# A minibinder on the strands of a DUF4178 domain

The surface this binder covers on a DUF4178 domain-containing protein from Nonomuraea is mostly beta strand, with small and hydrophobic residues among arginines, glutamines and a lysine. The structures and binding effects here are computed predictions, plausible but never measured.

Target: MAAPVIAPGHAGTDYTDPRTIQVGDRIDVQGSPARVLGAMHVSWQGTQWIEYLLRDGSRRLQWLSVEVLDGDPPHLEVLLWTDVPTQGMVPAKSMLIMEGVEFFPIERGTAAFRSEGDTGNPDRGLLDFADYRASDGRLLSFERIQGRSWTACYAQPLPPGSISIVRRAT

Starting binder, 84 residues: MSEELLDSFTVEASGHEFEVEVYRAERPAEDSGDPDDLEEVFRVRFEAPDSGNFRMDTIPDADDEEELRDFLENLPSSLEFLLQ

Predicted complex (target, then binder):
């Protein structure tokens, strides 16, 4: 169980702890409707996070990740991921240049995952990852489930109050 | 298949024992279009639990001793997570 996190919202509005999202929920992401098709639960070096597969109102697929970050108090990092065409690029151990921006490696490894719902992935297994950060703080991540090609995404951090659950699955 | 066994040991997770093998292996270099352009990696194998939902081999294999060490140190936790 992740530590309690307080996510401030607008006065007089309710907001949802994104850790309570369930597969099948209908949610609102920054004012845009989405349906949660599936979830990936990932574990690496004592840290766990969740990646939700969303289908937005335009029927496009997008990943949303939720991780508890250390701090006093601990806080949530909620990221919306945008696909980047790799065109056969693999994660280098050194700096990468993407669209003219230098990205420096921060961590890589092979994590364990368990999947639920419709993710297009196996129920469980190992995934490879490599994370990079630009000097201005932007995040680029490569992931690969064994037997598949690398995929890459940029992160868009979402501020507190960006997520609400419109209708629970049941 | 060009694999050399380097180490073998047991890891306990969730009340089960897993035999783990570490190999030095070769695979086609990922940033090359030439299938004869090989790179050396460390490959870790262990017997999957009865789930049948994950592979025996890890990919990418560890590219160096630091990555290998990081994976092996985390392996008991990974196995516990996979068995949940």
């Amino acid at each position: 169980m992740a530590a309690p996190v307080i996510a401030p919202g607008h006065a007089g509005t309710d907001y949802t702890d994104p850790r309570t999202i369930q597969v099948g929920d209908r949610i609102d992401v920054q004012g845009s409707p989405a349906r949660v098709l599936g979830a990936m639960h990932v574990s690496w070096q004592g840290t766990q996070w969740i990646e939700y597969l969303l289908r937005d109102g335009s029927r496009r697929l997008q990943w949303l990740s939720v991780e508890v970050l250390d701090g006093d108090p601990p806080h949530l990092e909620v990221l919306l991921w945008t696909d980047v065409p790799t065109q056969g690029m693999v994660p280098a151990k050194s700096m990468l240049i993407m669209e003219g921006v230098e990205f420096f490696p921060i961590e890589r490894g092979t994590a364990a995952f368990r999947s639920e719902g419709d993710t297009g992935n196996p129920d469980r297994g190992l995934l490879d990852f490599a994370d990079y950060r630009a000097s201005d703080g932007r995040l680029l991540s490569f992931e690969r489930i064994q037997g598949r090609s690398w995929t890459a995404c940029y992160a868009q951090p979402l501020p507190p109050g960006s997520i609400s659950i419109v209708r629970r699955a049941t | 298949m060009s694999e050399e066994l380097l180490d073998s040991f047991t890891v306990e997770a969730s009340g089960h024992e897993f035999e783990v093998e570490v190999y030095r292996a070769e695979r086609p270099a990922e940033d090359s279009g030439d299938p004869d352009d090989l790179e050396e990696v460390f490959r870790v194998r262990f017997e999957a639990p009865d789930s049948g939902n994950f592979r025996m081999d890890t990919i990418p294999d560890a590219d160096d001793e630091e990555e290998l060490r990081d994976f092996l140190e985390n392996l008991p936790s990974s196995l516990e997570f996979l068995l949940q």

Mutations are always in the binder. Each variant is built on and compared with the template, the best design so far.

## The helix and neighboring loops

Asp70Val and Asn74His alter two helix residues by the target's Trp44 and Gln45. Asp70 only grazes them, while Asn74 rests on both and hydrogen-bonds to the Gln45 backbone. In predicted binding, the pair is a step backward. The binder docks differently, with His74 against target Leu126 and Gln146, so neither mutation can be judged separately.

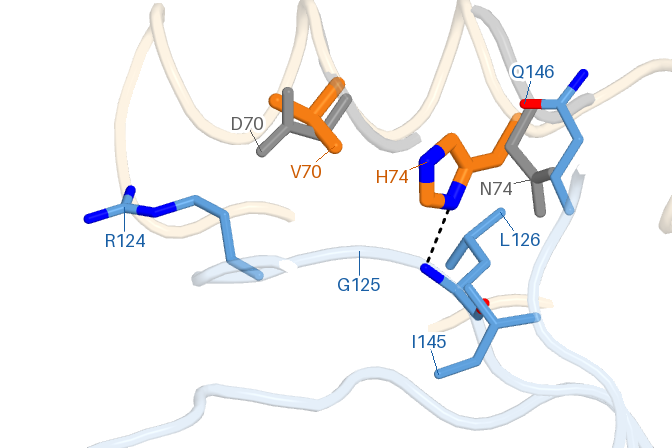
Asp70Val and Asn74His near target Arg124, Leu126 and Gln146, with the old binder overlaid on the new pose (old side chains gray, new orange, target blue). Dashes in these pictures mark polar contacts in a single prediction; the text counts only contacts that most of the models share.

Binder Phe71 lies on target Thr110 and Leu126, and Ser78 skims target Ala112. Introduce Phe71Leu with Ser78Ala and you get a large predicted decline. Leu71 hardly reaches Thr110, and binder Asn74 loses its hydrogen bond, suggesting that the smaller side chains seat the helix less well.

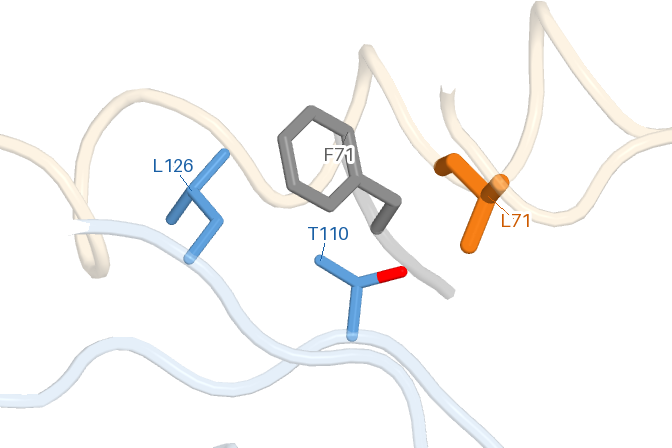
Phe71Leu beside target Thr110 and Leu126.

Ser51Glu changes a loop residue with no stable partner, and Ile59Leu one that brushes target Gln146. Binding is expected to decrease. The contacts stay much the same and do not explain why.

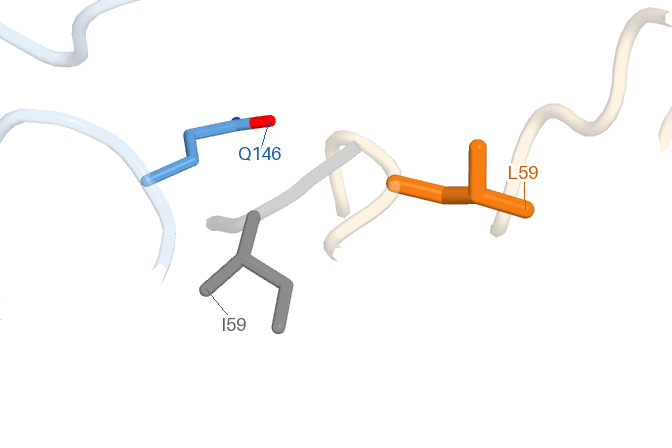
Ile59Leu near target Gln146, with the old binder overlaid on the new pose.

Phe81Met comes with Leu83Ser. Phe81 fills a pocket formed by target His41, Val42, Ser43, Gln48, Ala112, Phe113 and Arg114, while Leu83 grazes target Arg124. In modelled binding, this is a loss. Methionine reaches the same residues, so a flat, rigid ring may fit better, though Ser83 could also contribute.

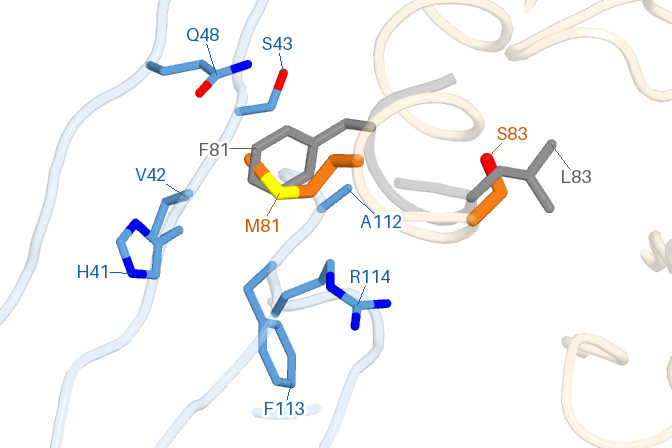
Phe81Met and Leu83Ser with target His41, Ser43, Phe113 and Arg114.

## The fourth strand and the pocket

Binder Asp31 lightly touches target Val90, as Thr58 does target Gln146. Make Asp31Ser and Thr58Val and predicted binding improves, so both enter the template. Ser31 remains peripheral, but Val58 settles against target Leu126 and Gln146, and the binder's Ile59 backbone gains a hydrogen bond to Gln146. Trading a hydroxyl for a methyl plausibly suits the leucine, although the mutations are not tested apart.

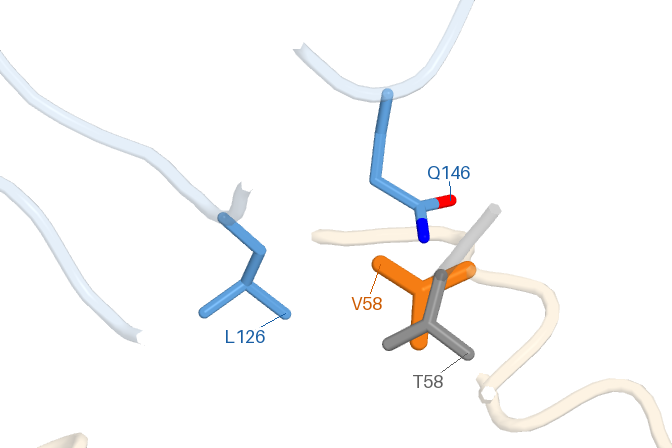
Thr58Val beside target Leu126 and Gln146.

Phe81Val replaces the pocket's ring, and Leu83Gln a residue at the fringe of target Arg114 and Arg124. Binding is expected to fall sharply. Gln83 stays marginal, while Val81 keeps only target Ser43, Ala112 and Phe113, probably being too short to span the pocket.

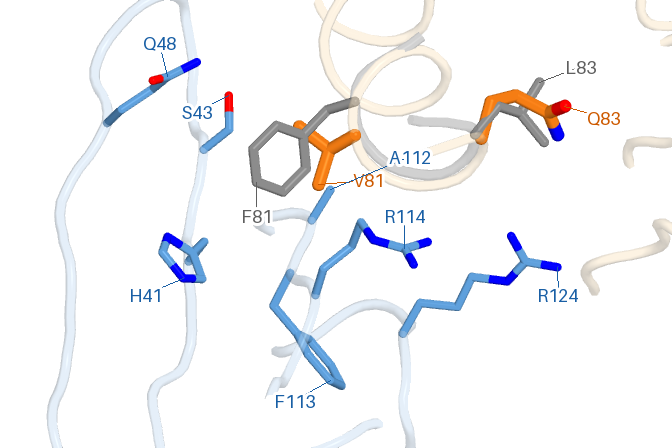
Phe81Val and Leu83Gln with target Ser43, Ala112, Phe113 and Arg124.

Phe54Leu and Phe81Leu remove rings from target Arg124 and the pocket, respectively. For predicted binding, this is a setback. Leu54 scarcely reaches the arginine, and Leu81 misses target His41 and Gln48. Leucine seems to cover too little at either site.

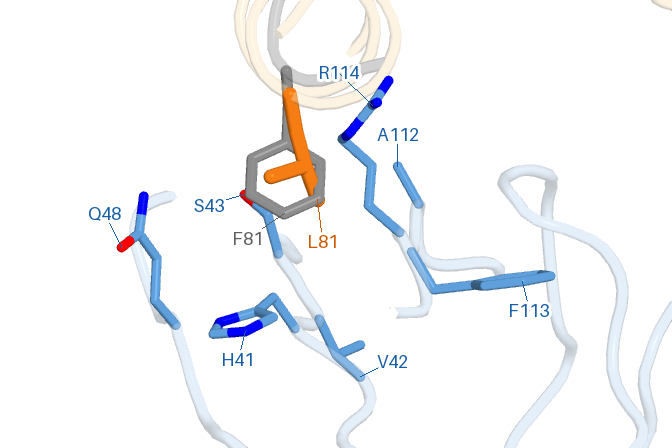
Phe81Leu among target His41, Ser43, Gln48 and Phe113.

## The acidic loops and the helix end

Binder Asp61 forms salt bridges with target Lys93 and Arg108, and its backbone bonds to target Thr110; Leu83 sits at the interface's edge. Introduce Asp61Trp with Leu83Asp and modelled binding drops steeply. Tryptophan keeps the backbone bond and spreads over a target patch including Pro91, Phe129 and Trp150, but that apparently cannot replace charge pairing. Asp83 may also unsettle the helix.

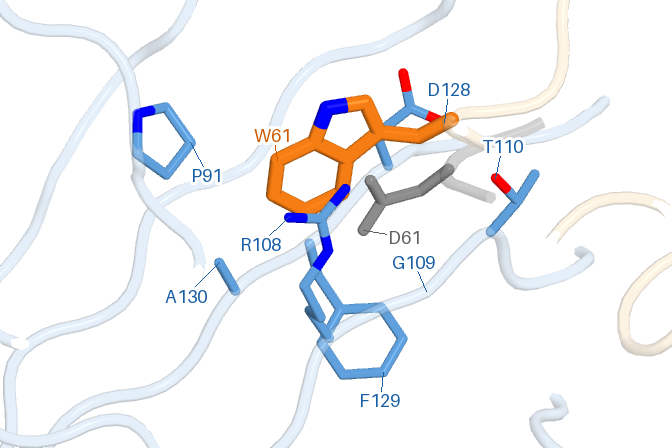
Asp61Trp with target Pro91, Arg108, Thr110 and Phe129.

Ser31Gln lengthens a residue just touching target Val90, while Phe81Ile changes the pocket's occupant. Binding is expected to decrease greatly. Gln31 now lies against Val90, but Ile81 loses target Val42, Gln48 and Phe113. A branched side chain is probably a poor substitute for the ring.

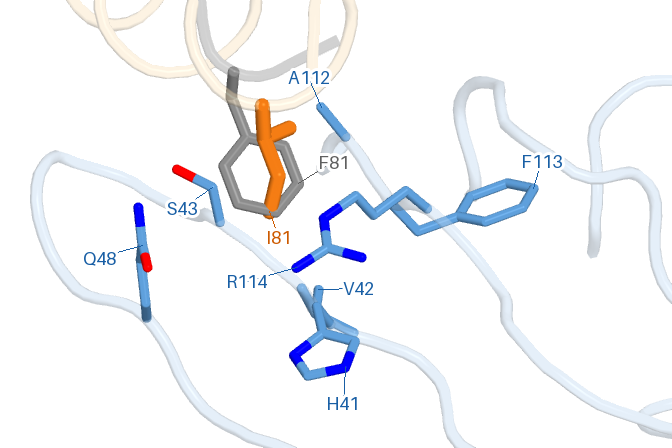
Phe81Ile among target Val42, Ser43, Gln48 and Phe113.

Pro60Tyr accompanies Leu82Ser. Pro60 skims target Thr110, and Leu82 covers target Ala112 and Gly125. In predicted binding, this is a long step backward. Both new residues make hydrogen bonds, but the leucine's packing disappears, as does that of binder Val58. Polar contacts seem not to repay the lost burial, and removing proline may loosen the loop.

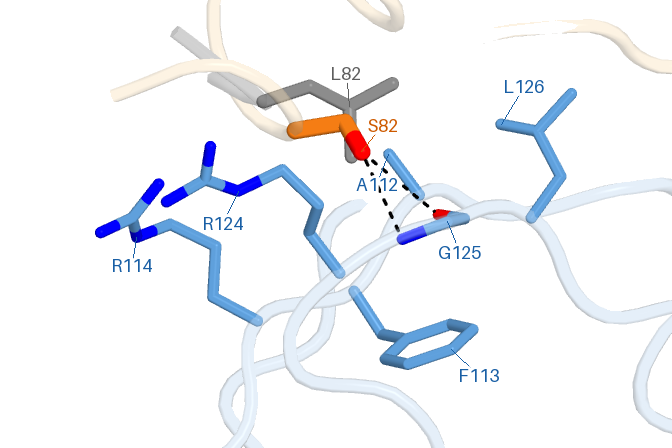
Leu82Ser beside target Ala112, Arg124 and Gly125.

Binder Glu30 pairs with target Arg144, and the Ile59 backbone bonds to target Gln146. With Glu30Val and Ile59Ser you get a large predicted decline. Both interactions vanish, along with binder Asp61's backbone bond to target Thr110. Isoleucine may help hold its loop in shape.

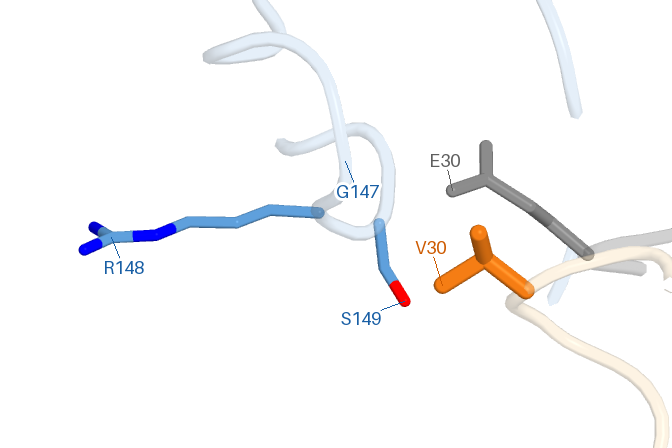
Glu30Val near target Gly147, Arg148 and Ser149, with the old binder overlaid on the new pose.

Glu30Lys reverses the charge facing target Arg144, and Leu83Ile alters a glancing contact with target Arg114 and Arg124. Binding is expected to stay about level, and the template is kept. Lys30 now sits near a like charge and Ile83 remains marginal, which suggests that this salt bridge is dispensable.

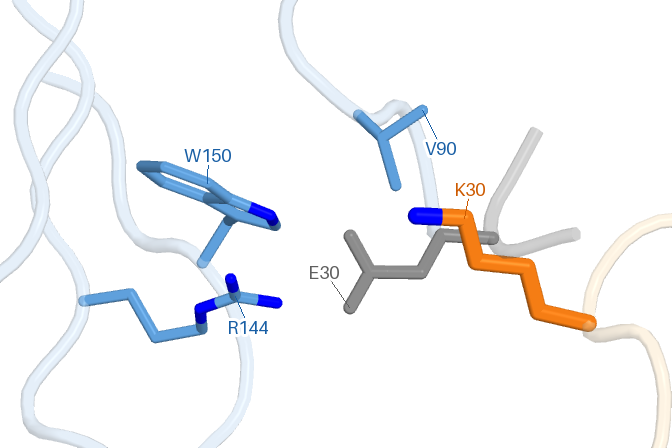
Glu30Lys with target Val90, Arg144 and Trp150.

## Around the target's Leu126 and Gln45

Met56Tyr changes a strand residue lying on target Gly125 and Leu126, and Asn74His a helix residue against target Gln45. In predicted binding, the pair is an improvement, and both are carried forward. Tyr56 keeps Gly125, His74 keeps Gln45, and binder Phe46 now meets Leu126. The strands may sit better, but neither mutation alone can take credit. His74 is evidently acceptable in this setting, without Val70.

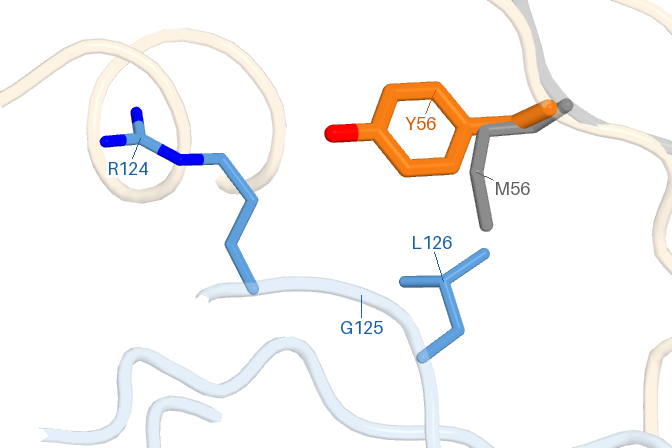
Met56Tyr beside target Arg124, Gly125 and Leu126.

Binder Glu30 still pairs with target Arg144, and Val58 rests on target Leu126. Introduce Glu30Gln and Val58Gln and computed binding falls far. The salt bridge goes, Gln58 shifts to target Gln146, and binder Asp61 loses target Gly109 and Thr110. Since a charge reversal at position 30 was tolerated, the longer, polar residue at 58 is the likelier cause.

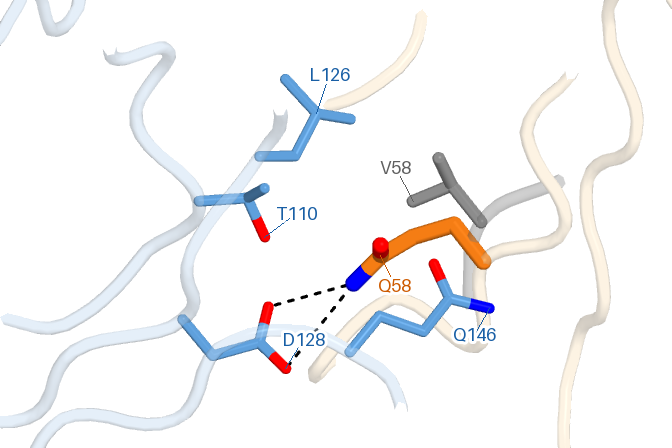
Val58Gln with target Thr110, Leu126 and Gln146.

## The pocket and the binder's sheet

Arg45Val changes a residue with no lasting target contact, and Phe81His replaces the pocket's ring with a more polar one. Binding is expected to decrease. His81 hydrogen-bonds to the target's His41 backbone but gives up packing against Val42, Gln48 and Arg114, consistent with a pocket that prefers a larger, nonpolar ring.

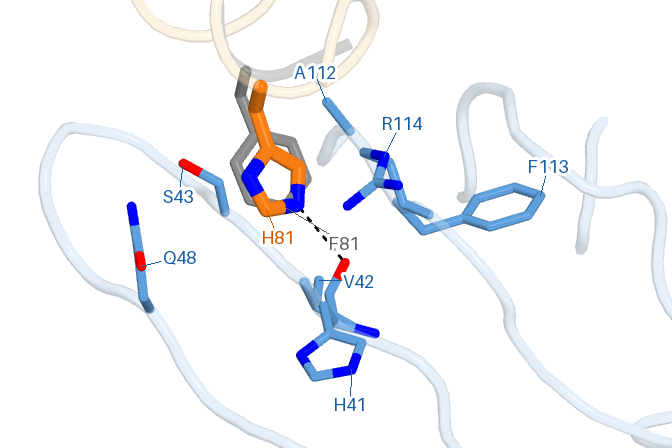
Phe81His among target His41, Ser43, Ala112 and Phe113.

Ile59Tyr alters the residue whose backbone bonds to target Gln146, together with Phe81Leu in the pocket. In modelled binding, this is a major loss. Leu81 misses target Gln48, Tyr59 finds no stable partner, and binder Val58 and Asp61 shed contacts. A disturbed loop probably compounds poorer pocket filling.

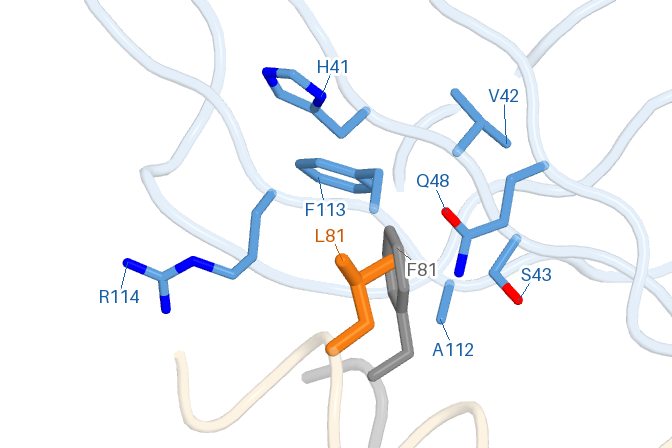
Phe81Leu with target Val42, Gln48, Phe113 and Arg114.

Binder Phe46 lies on target Leu126, and Phe81 occupies the pocket. Make Phe46Trp and Phe81Glu and you get a steep predicted decline. The binder cannot be placed reliably, so there are no new contacts to interpret. Burying a carboxylate is probably costly, and tryptophan may crowd its neighbors.

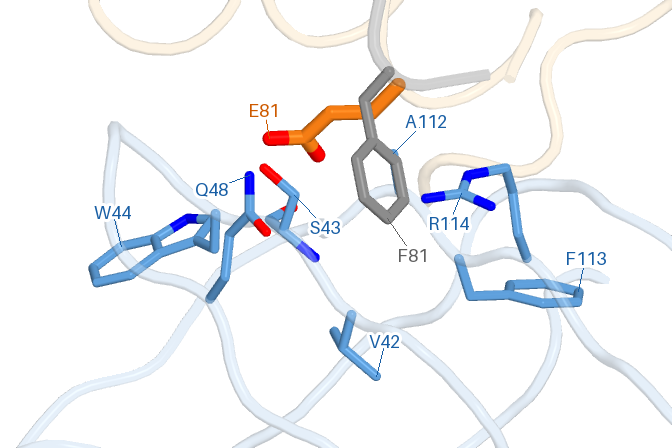
Phe81Glu overlaid on the earlier design's pose, near target Ser43, Trp44 and Phe113.

Val11Leu, in the first strand, and Leu79Ile, in the helix, change residues without consistent target contacts. Binding is expected to increase, and both join the template. Neither new side chain engages the target, though binder Asp61 gains a hydrogen bond to the target's Gly109 backbone. Internal repacking is possible, but the contacts do not establish it.

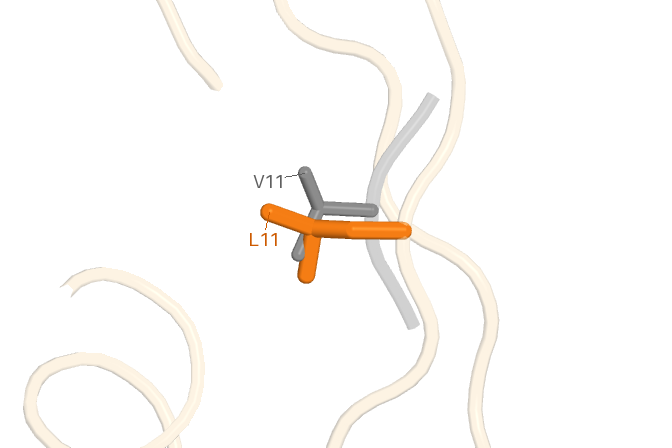
Val11Leu, with no target residue close enough to be drawn.

## What this surface wants

The best design carries Val11Leu, Asp31Ser, Met56Tyr, Thr58Val, Asn74His and Leu79Ile. It is predicted to bind far better than the starting binder, with a confidently modelled interface.

Final binder: MSEELLDSFTLEASGHEFEVEVYRAERPAESSGDPDDLEEVFRVRFEAPDSGNFRYDVIPDADDEEELRDFLEHLPSSIEFLLQ

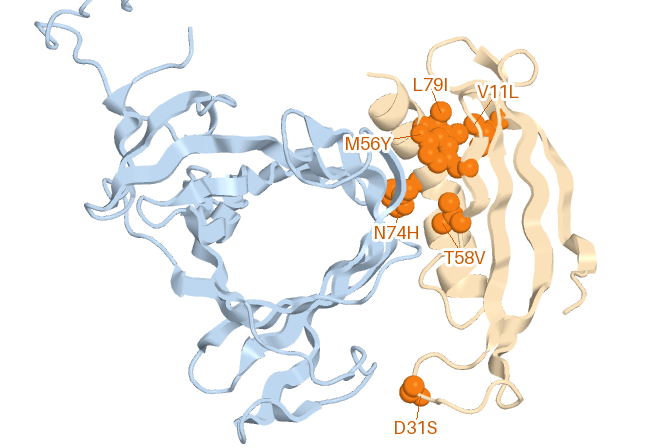
The final complex, with the target pale blue, the binder pale orange and side chains that differ from the start as orange spheres.

The predictions favor phenylalanine at binder position 81, spanning the pocket from the target's His41 to its Arg114. Every replacement fares worse, though each comes with a second mutation. They also favor hydrophobic cover nearby: Leu82 on target Ala112 and Gly125, Phe46 and Val58 on target Leu126, and Phe71 on target Thr110. Tyr56 with His74, and Leu11 with Ile79, are supported only as pairs.

In the binder's loop, the predictions favor an acidic Asp61 facing target Lys93 and Arg108, with Asp63 also pairing with that lysine, and isoleucine at 59, whose backbone bonds to target Gln146. The charge at binder position 30 appears less important. The changes to avoid are smaller or polar residues on the hydrophobic patches and bulk in place of Asp61's charge, even when they bring new contacts.